User: The target is a phage protein from Nitrososphaeria: MVRVIVSTLSPLDDNRWSYHVEVTESDGSGSQTRHKVSMDKEYYEKISNGIIGPEDFVKKSFEFLSKREDKDSILKEFNIKQIREYFPEYETEIKKTIREA

The starting binder is an antibody Fv: VH: QVQLQQPGTDLVKPGASVKLSCKASGYTNPYIAIHWVKQRPGQGLEWIGNIFLNEGYANQNEKFKNKATLTVDKSSSTAYMHLSSLTSEDSAVYYCAIITLRSSYWGQGTTLTVSS VL: DIVMTQSQKFMSTSVGDRVSVTCKASQNVDDDVAWYQQKPGQSPKALIYSASNRASGVPDRFTGSGSGTDFTLTISDVQSEDLTEYFCEQLYEIPYTFGGGTKLEIK

Co-folded model of the target and the binder:
């Protein structure tokens, strides 16, 4: 199990945001990885329908990734929509997670 | 208990602006959104938008893009809606709400009256 | 915008009856529909979320059904306190939209 902390970096523009994400192991080791992820406003709106905020969406996406791969295998820099290219179930599962609160 | 406090009434003149408040308490989830809903007398409900208390990000109904501006003060757990260029069509009850997948929590509503 | 239509503005019923309030979406909204009760002078109260799940504290006599475009709120064994107004809402896409409301009246 991991702890995911999301921090908003400066907005790139009105249509795209950048986030710093820290993933820390909960096993007492303190092992941590750091990632920079971008997200398009249009993609956030399409998937979340405004039910959760942008930072929460990024957090839930990393929680999704952490259940399926080791944190050291998560790309260090990517756009959030690329997750669906590696995990075809991502959009369905993240929508379910958002709805289940 | 989750609670939303709104002032009960506000009386303003046409052309003025007003800032409506909604103070949230008793929530534990830091990612809550405050929703704003308009209800004119004898009419249905209109969703104005929502705003996330933790980050101040707002999703808005385009119909209200030039009428309403949503903001938050995270330190006081208070959401605000600024209404500009008021006309009689803005006279309504304005609710704030927290909506979850298991229930919703609504303020008592602020009755805004715009008259000369 | 997705239009939510409640075709009957008023419905007459009696205490003890079963009544069904309908709501039709102008396009598919999956099961992203909530039902609210609103008594005069009060704020809305959620009854049903995700088309069929009762909100916490809502009596068993309230049930929701449907998916896609056609949704129904059914009240079995109607009580006098149920004679008020009901709204549907879609949460499928922004802007979220409400039905026009259905008022239940004593017959």
């Amino acid at each position: 199990m991991v702890r995911v902390i999301v921090s908003t970096l400066s907005p790139l523009d009105d249509n795209r945001w950048s986030y710093h994400v820290e993933v820390t192991e909960s096993d007492g080791s303190g092992s941590q990885t750091r990632h920079k992820v971008s997200m398009d406003k249009e993609y956030y709106e399409k998937i979340s329908n405004g039910i959760i905020g942008p930072e929460d969406f990024v957090k839930k996406s990393f929680e999704f990734l952490s259940k399926r791969e080791d944190k050291d295998s998560i790309l260090k820099e990517f756009n959030i929509k690329q997750i669906r290219e590696y995990f075809p179930e991502y959009e369905t599962e993240i929508k379910k997670t958002i709805r289940e609160a | 208990q989750v609670q939303l406090q709104q002032p009960g009434t506000d009386l303003v003149k046409p052309g003025a602006s007003v800032k409506l408040s909604c103070k949230a308490s008793g929530y534990t989830n830091p990612y809550i959104a405050i929703h704003w809903v308009k209800q004119r007398p004898g009419q249905g409900l209109e969703w104005i938008g929502n705003i996330f208390l933790n980050e101040g990000y707002a999703n808005q109904n385009e119909k209200f893009k030039n009428k309403a501006t949503l903001t938050v003060d995270k330190s006081s757990s208070t959401a605000y809606m600024h209404l500009s260029s008021l006309t009689s069509e803005d006279s309504a009850v304005y609710y704030c709400a927290i909506i979850t997948l298991r229930s919703s929590y609504w303020g008592q509503g602020t009755t805004l009256t715009v008259s000369s | 915008d997705i239009v939510m239509t409640q075709s009957q503005k008023f419905m007459s019923t009696s205490v003890g009856d079963r009544v069904s309030v309908t709501c039709k979406a102008s396009q598919n909204v999956d099961d992203d529909v909530a039902w609210y009760q609103q008594k005069p002078g009060q704020s809305p109260k959620a009854l049903i979320y995700s088309a069929s799940n009762r909100a916490s504290g809502v009596p068993d006599r309230f049930t929701g059904s449907g998916s896609g475009t056609d949704f129904t709120l059914t009240i079995s064994d109607v009580q006098s306190e149920d004679l008020t107004e009901y709204f549907c809402e879609q949460l499928y896409e922004i802007p979220y939209t409400f039905g026009g409301g259905t008022k239940l009246e004593i017959k």

How does it sit on the target?

Model: The structures and binding effects here are all computed, not measured, and may be mistaken. HC and LC mark the antibody's heavy and light chains, and each chain is numbered sequentially.

HC Phe52 lies against a target loop at Ile51, Ile52 and Gly53. HC Tyr57 rests on target Trp17, Tyr44 and Pro54, while HC Glu55 hydrogen-bonds to the backbone of the target's own Glu55. LC Tyr92, Ile94 and Tyr96 gather around target Asn49, and HC Leu101 and LC Asp32 meet target Arg99.

User: What does HC Y57F + LC I94L do in the first round?

Model: Computed binding goes up, and the pair becomes the current lead. Without the hydroxyl, HC Phe57 still covers target Trp17, Tyr44 and Pro54. LC Leu94 reaches target Glu45 and Gly50 as well as Asn49, and HC Asn59 gains a hydrogen bond to target Tyr44. A closer fit is plausible, but neither substitution can take the credit alone.

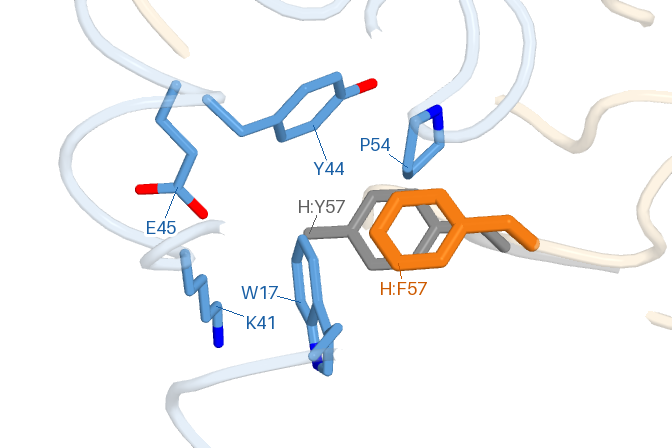
HC Y57F near target Trp17, Tyr44 and Pro54, with the old side chain gray, the new one orange and target residues blue. In every panel, a dashed line is a polar contact in that particular model; the discussion ignores those that don't recur across predictions.

User: What about LC D32Y?

Model: The calculation strongly favors it, so it is carried forward. The aspartate's salt bridge to target Arg99 gives way to a tyrosine that lies against target Asn49 and hydrogen-bonds to it. LC Ser50 now bonds to target Arg99, and HC Arg102 meets target Glu100. These gains seem to outweigh the loss of hydrogen bonds from HC Asn50 and Asn59, and of the contact between LC Leu94 and target Asn49.

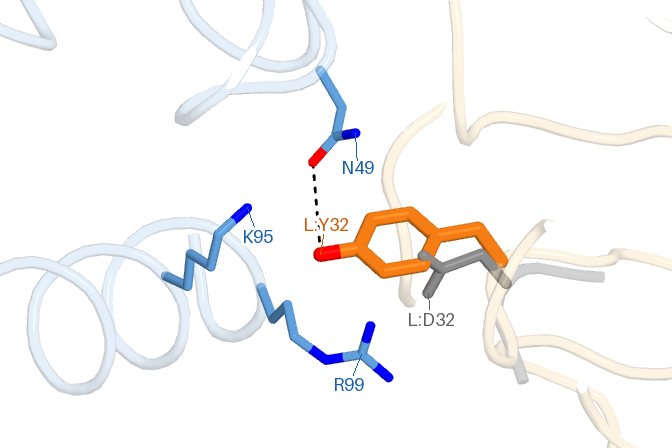
LC D32Y with target Asn49, Lys95 and Arg99.

User: And HC F57L + LC Y96F?

Model: Computed binding goes down sharply, and the current lead stays. In the lead, HC Phe57 covers target Trp17 and Pro54, and LC Tyr96 hydrogen-bonds to the target backbone at Asn49 and Gly50. The variant has no reliable placement. Losing either the ring at the first position or the hydroxyl at the second could be responsible.

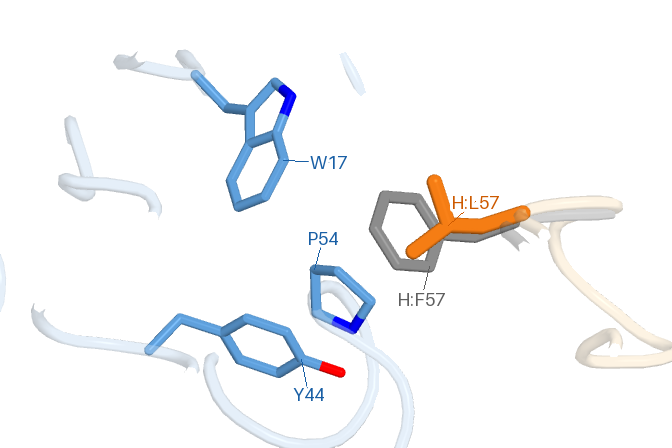
HC F57L with target Trp17, Tyr44 and Pro54.

User: How does HC S103R fare?

Model: The predicted effect is neutral, and it is not kept. The serine has no lasting contact with the target, and arginine only grazes target Ala101, apparently finding no useful partner for its charge.

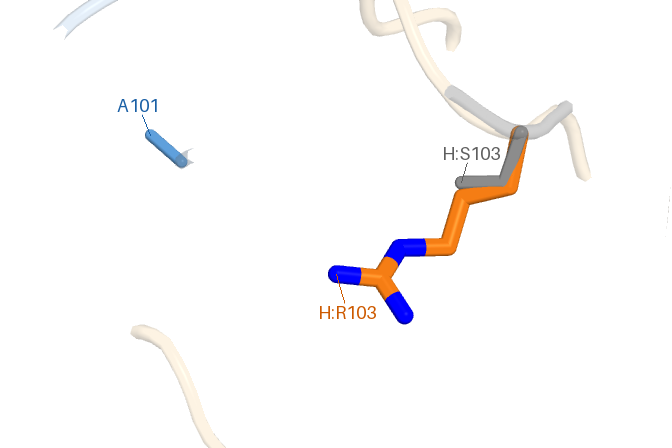
HC S103R beside target Ala101.

User: What happens with HC Y31G?

Model: By the model, this design is more likely to bind, and it becomes the current lead. The tyrosine leans on target Asp56 and Lys59, whereas glycine makes no stable contact. HC Arg102 also loses a hydrogen bond to the backbone of target Glu100. The contacts do not explain the gain, though glycine's flexibility might let the loop settle more comfortably.

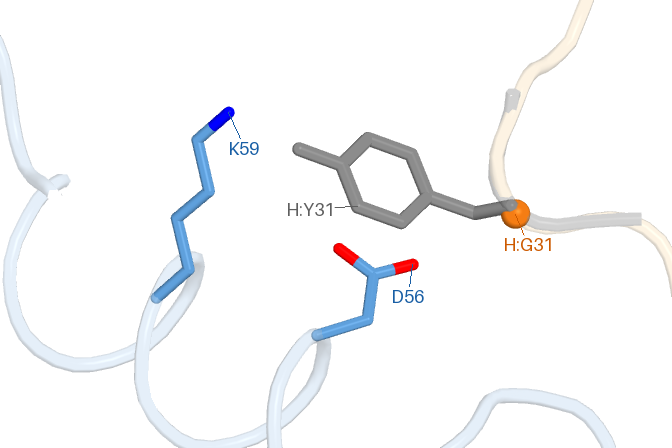
HC Y31G with target Asp56 and Lys59.

User: And HC F52L?

Model: The predicted effect is strongly negative, so the phenylalanine stays. Its ring spans target Ile51, Ile52 and Gly53, and with leucine the model finds no dependable pose. A flat ring can lie close to the backbone exposed at a glycine, which a smaller, branched side chain probably cannot match. As a lone substitution, this ties the loss to HC position 52.

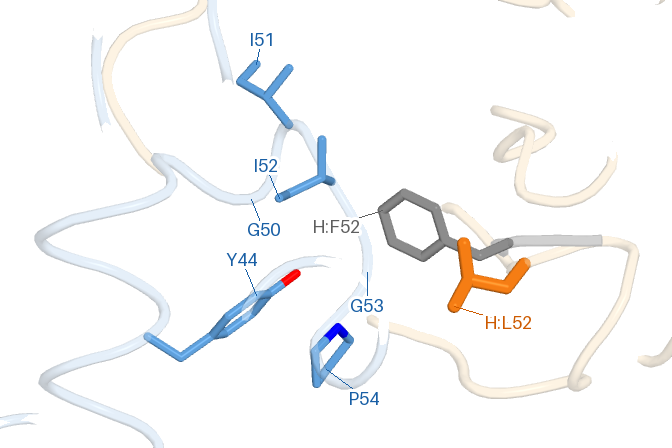
HC F52L, overlaid on the earlier design's pose, with target Ile51, Ile52 and Gly53.

User: What does HC F57P + HC L101I give?

Model: The pair is heavily disfavored by the calculation and is dropped. In the current lead, HC Phe57 meets target Trp17 and Pro54, and HC Leu101 meets target Ile51 and Arg99. The variant's contacts are uncertain. Proline removes the aromatic ring and constrains the backbone, while isoleucine branches nearer the main chain, so either could spoil the fit.

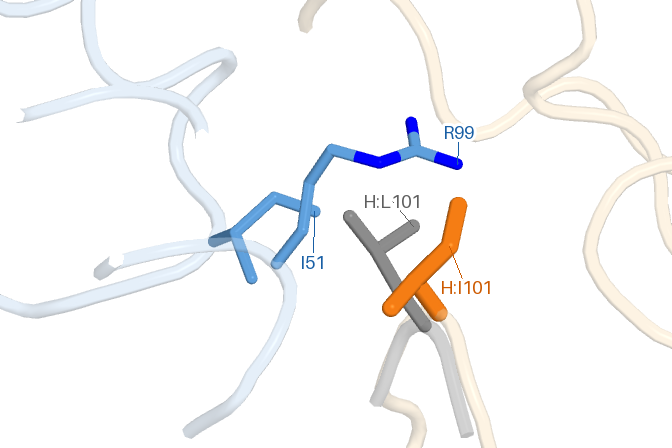
HC L101I, overlaid on the earlier design's pose, with target Ile51 and Arg99.

User: How about HC N59T?

Model: Computed binding stays about level, and the lead is unchanged. By this round HC Asn59 only brushes target Tyr44 and Gly50. Threonine loses even that, but there seems to be little to lose.

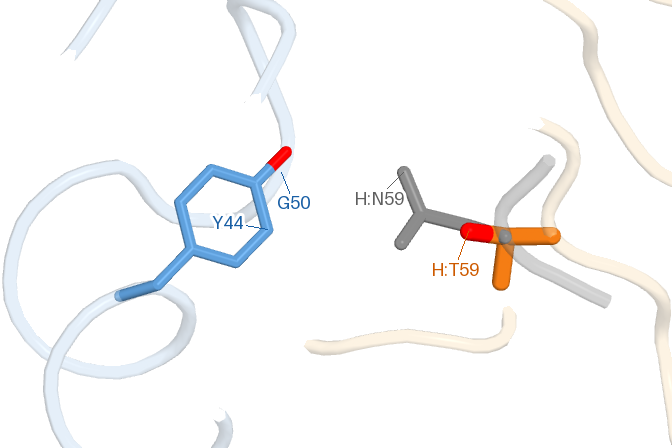
HC N59T with target Tyr44 and Gly50.

User: And LC Y32M?

Model: The calculation has no clear preference, so tyrosine remains. Methionine still lies against target Asn49 but lacks the hydrogen bond, while HC Arg102 regains its bond to the backbone of target Glu100. Covering the asparagine may matter more than bonding to it, although the regained bond could be compensating.

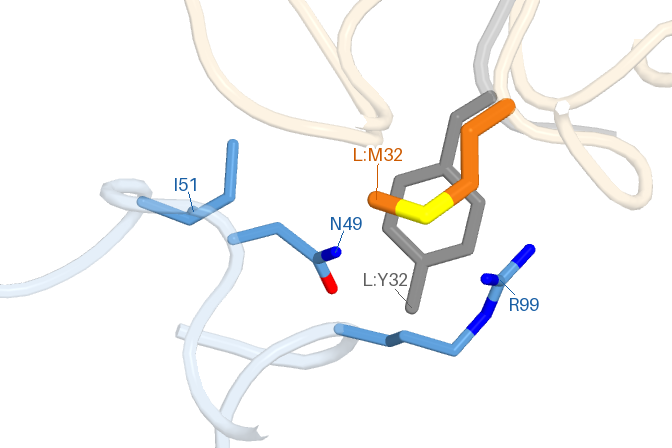
LC Y32M with target Asn49, Ile51 and Arg99.

User: What comes of HC F57Q + LC L91S?

Model: The variant is much less likely to bind, by the model, and is set aside. Glutamine puts a flexible polar chain where a ring meets target Trp17 and Pro54, and serine replaces a leucine that lightly touches target Asn49 and Ile51. No trustworthy pose emerges. Lost nonpolar surface is a reasonable guess, but the two effects cannot be separated.

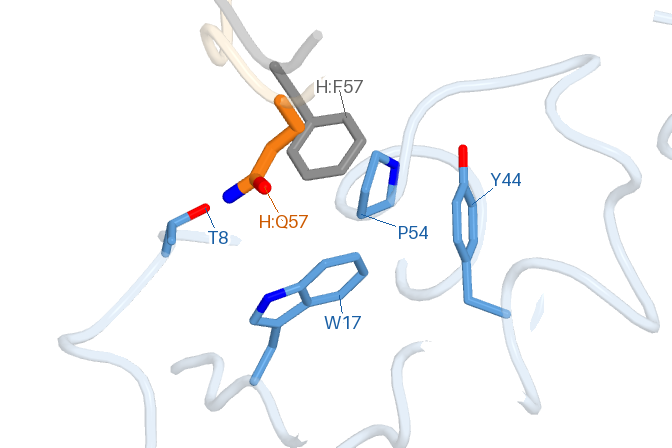
HC F57Q with target Thr8, Trp17, Tyr44 and Pro54.

User: What about LC S50A?

Model: Predicted binding hardly moves, and serine is retained. Alanine gives up the hydrogen bond to target Arg99 and keeps only a glancing contact, suggesting that this bond adds little, perhaps because water can replace it.

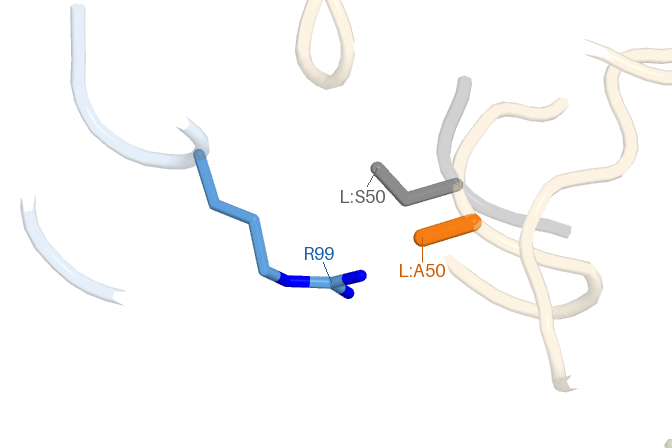
LC S50A beside target Arg99.

User: And LC L91M?

Model: By the model, it is about as likely to bind as the current lead, which stays. Leucine skims target Asn49 and Ile51, while the longer methionine settles against that isoleucine. The cost of ordering a flexible side chain may offset the fuller contact.

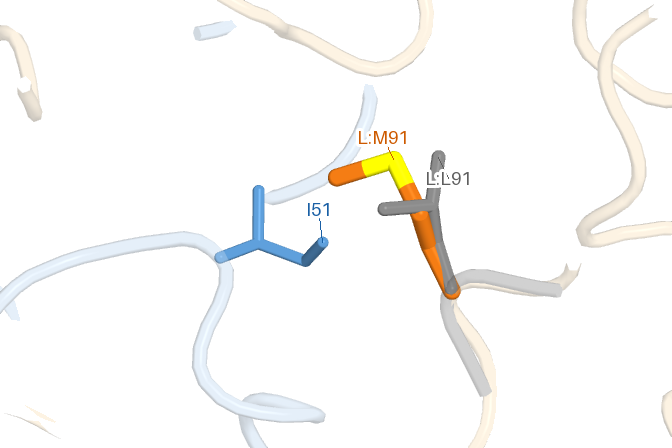
LC L91M beside target Ile51.

User: What does LC Y92F do?

Model: It is neither favored nor disfavored by the calculation, and is not adopted. Both residues hydrogen-bond to target Asn49 through their own backbone, so the hydroxyl appears dispensable.

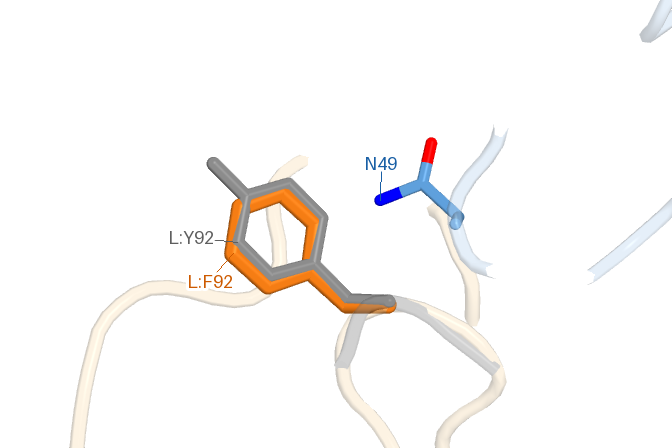
LC Y92F beside target Asn49.

User: How does HC F57V fare?

Model: Computed binding goes down, so phenylalanine stays. Valine keeps the contact with target Pro54 but loses the one with target Trp17, probably because it is too short. This round isolates HC position 57, and suggests that losing its ring also contributes to the drops in the earlier pairs.

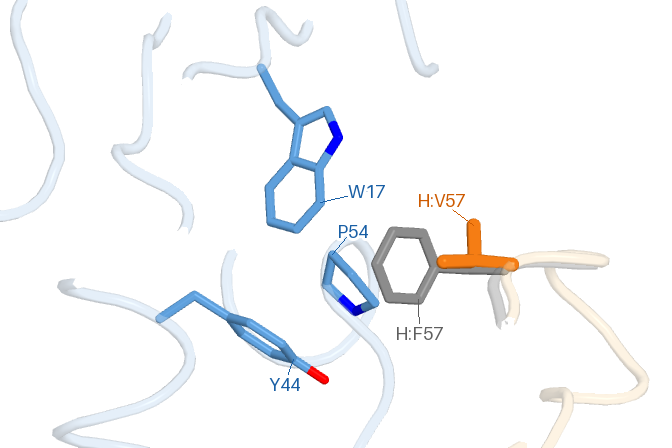
HC F57V with target Trp17, Tyr44 and Pro54.

User: And LC S50L?

Model: There is no appreciable predicted effect, and the lead keeps serine. Leucine rests against target Arg99 instead of hydrogen-bonding to it, and HC Arg102 loses its contact with target Glu100. Together with the alanine result, this points to a tolerant position.

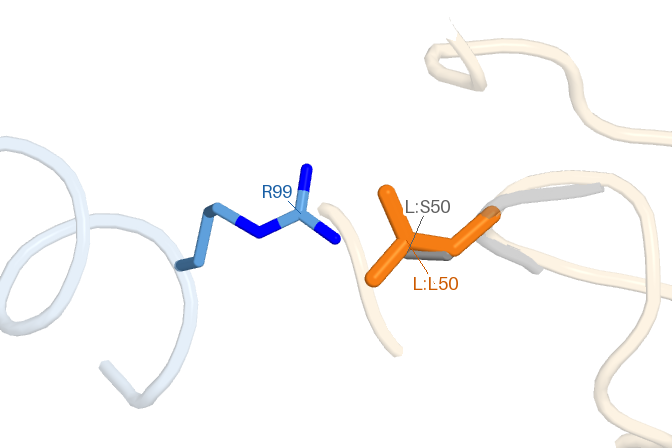
LC S50L beside target Arg99.

User: What happens with LC Y92S?

Model: Computed binding is essentially unchanged, and the substitution is left out. The backbone hydrogen bond to target Asn49 fades to a light touch, and LC Tyr32 loses its bond to the same residue. Meanwhile HC Asn50 bonds to the backbone of target Gly50, and HC Arg102 meets target Arg99 and bonds to the backbone of target Glu100. The gains and losses may cancel.

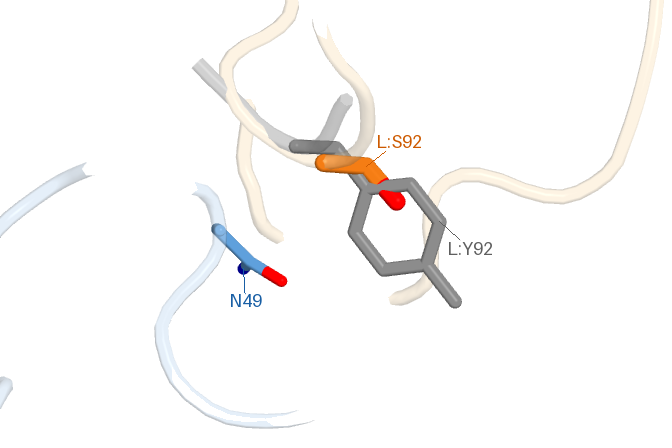
LC Y92S beside target Asn49.

User: Which design comes out best overall?

Model: The lead from round five, carrying HC Y31G + HC Y57F + LC D32Y + LC I94L. Its computed binding is far above that of the start, and its interface is predicted with confidence.

Its sequence is: VH: QVQLQQPGTDLVKPGASVKLSCKASGYTNPGIAIHWVKQRPGQGLEWIGNIFLNEGFANQNEKFKNKATLTVDKSSSTAYMHLSSLTSEDSAVYYCAIITLRSSYWGQGTTLTVSS VL: DIVMTQSQKFMSTSVGDRVSVTCKASQNVDDYVAWYQQKPGQSPKALIYSASNRASGVPDRFTGSGSGTDFTLTISDVQSEDLTEYFCEQLYELPYTFGGGTKLEIK

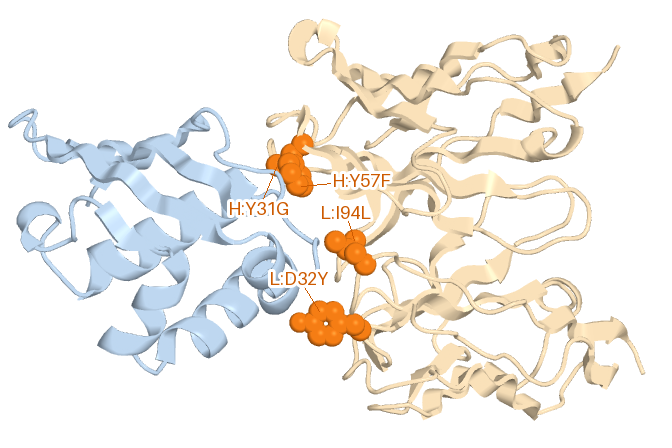
The whole final complex, with the target pale blue, the binder pale orange and side chains that differ from the start as orange spheres.

User: What does this target want from a binder?

Model: The predictions favor two aromatic rings on the heavy chain: HC Phe52 over the target's Ile51 to Gly53 loop, and HC Phe57 reaching both target Trp17 and Pro54. At LC position 32 they favor a sizeable uncharged side chain against target Asn49, either tyrosine or methionine, over aspartate and its salt bridge. Glycine is preferred to tyrosine at HC position 31, and LC Leu94, against target Glu45, is supported only as part of a pair.

The modelled interface also has HC Glu55 bonding to the target backbone at Glu55 and Asp56, despite the nearby like charge, and LC Tyr96 doing so at target Asn49 and Gly50. HC Leu101 covers target Ile51 and Arg99, LC Asp31 forms a salt bridge with that arginine, and HC Arg102 meets target Glu100. None of these is changed alone, so their individual worth is unknown.

HC positions 59 and 103 and LC positions 50, 91 and 92 accept the substitutions tried without predicted gain. What the predictions argue against most is giving up the ring at HC position 52 or 57, even for another hydrophobic side chain.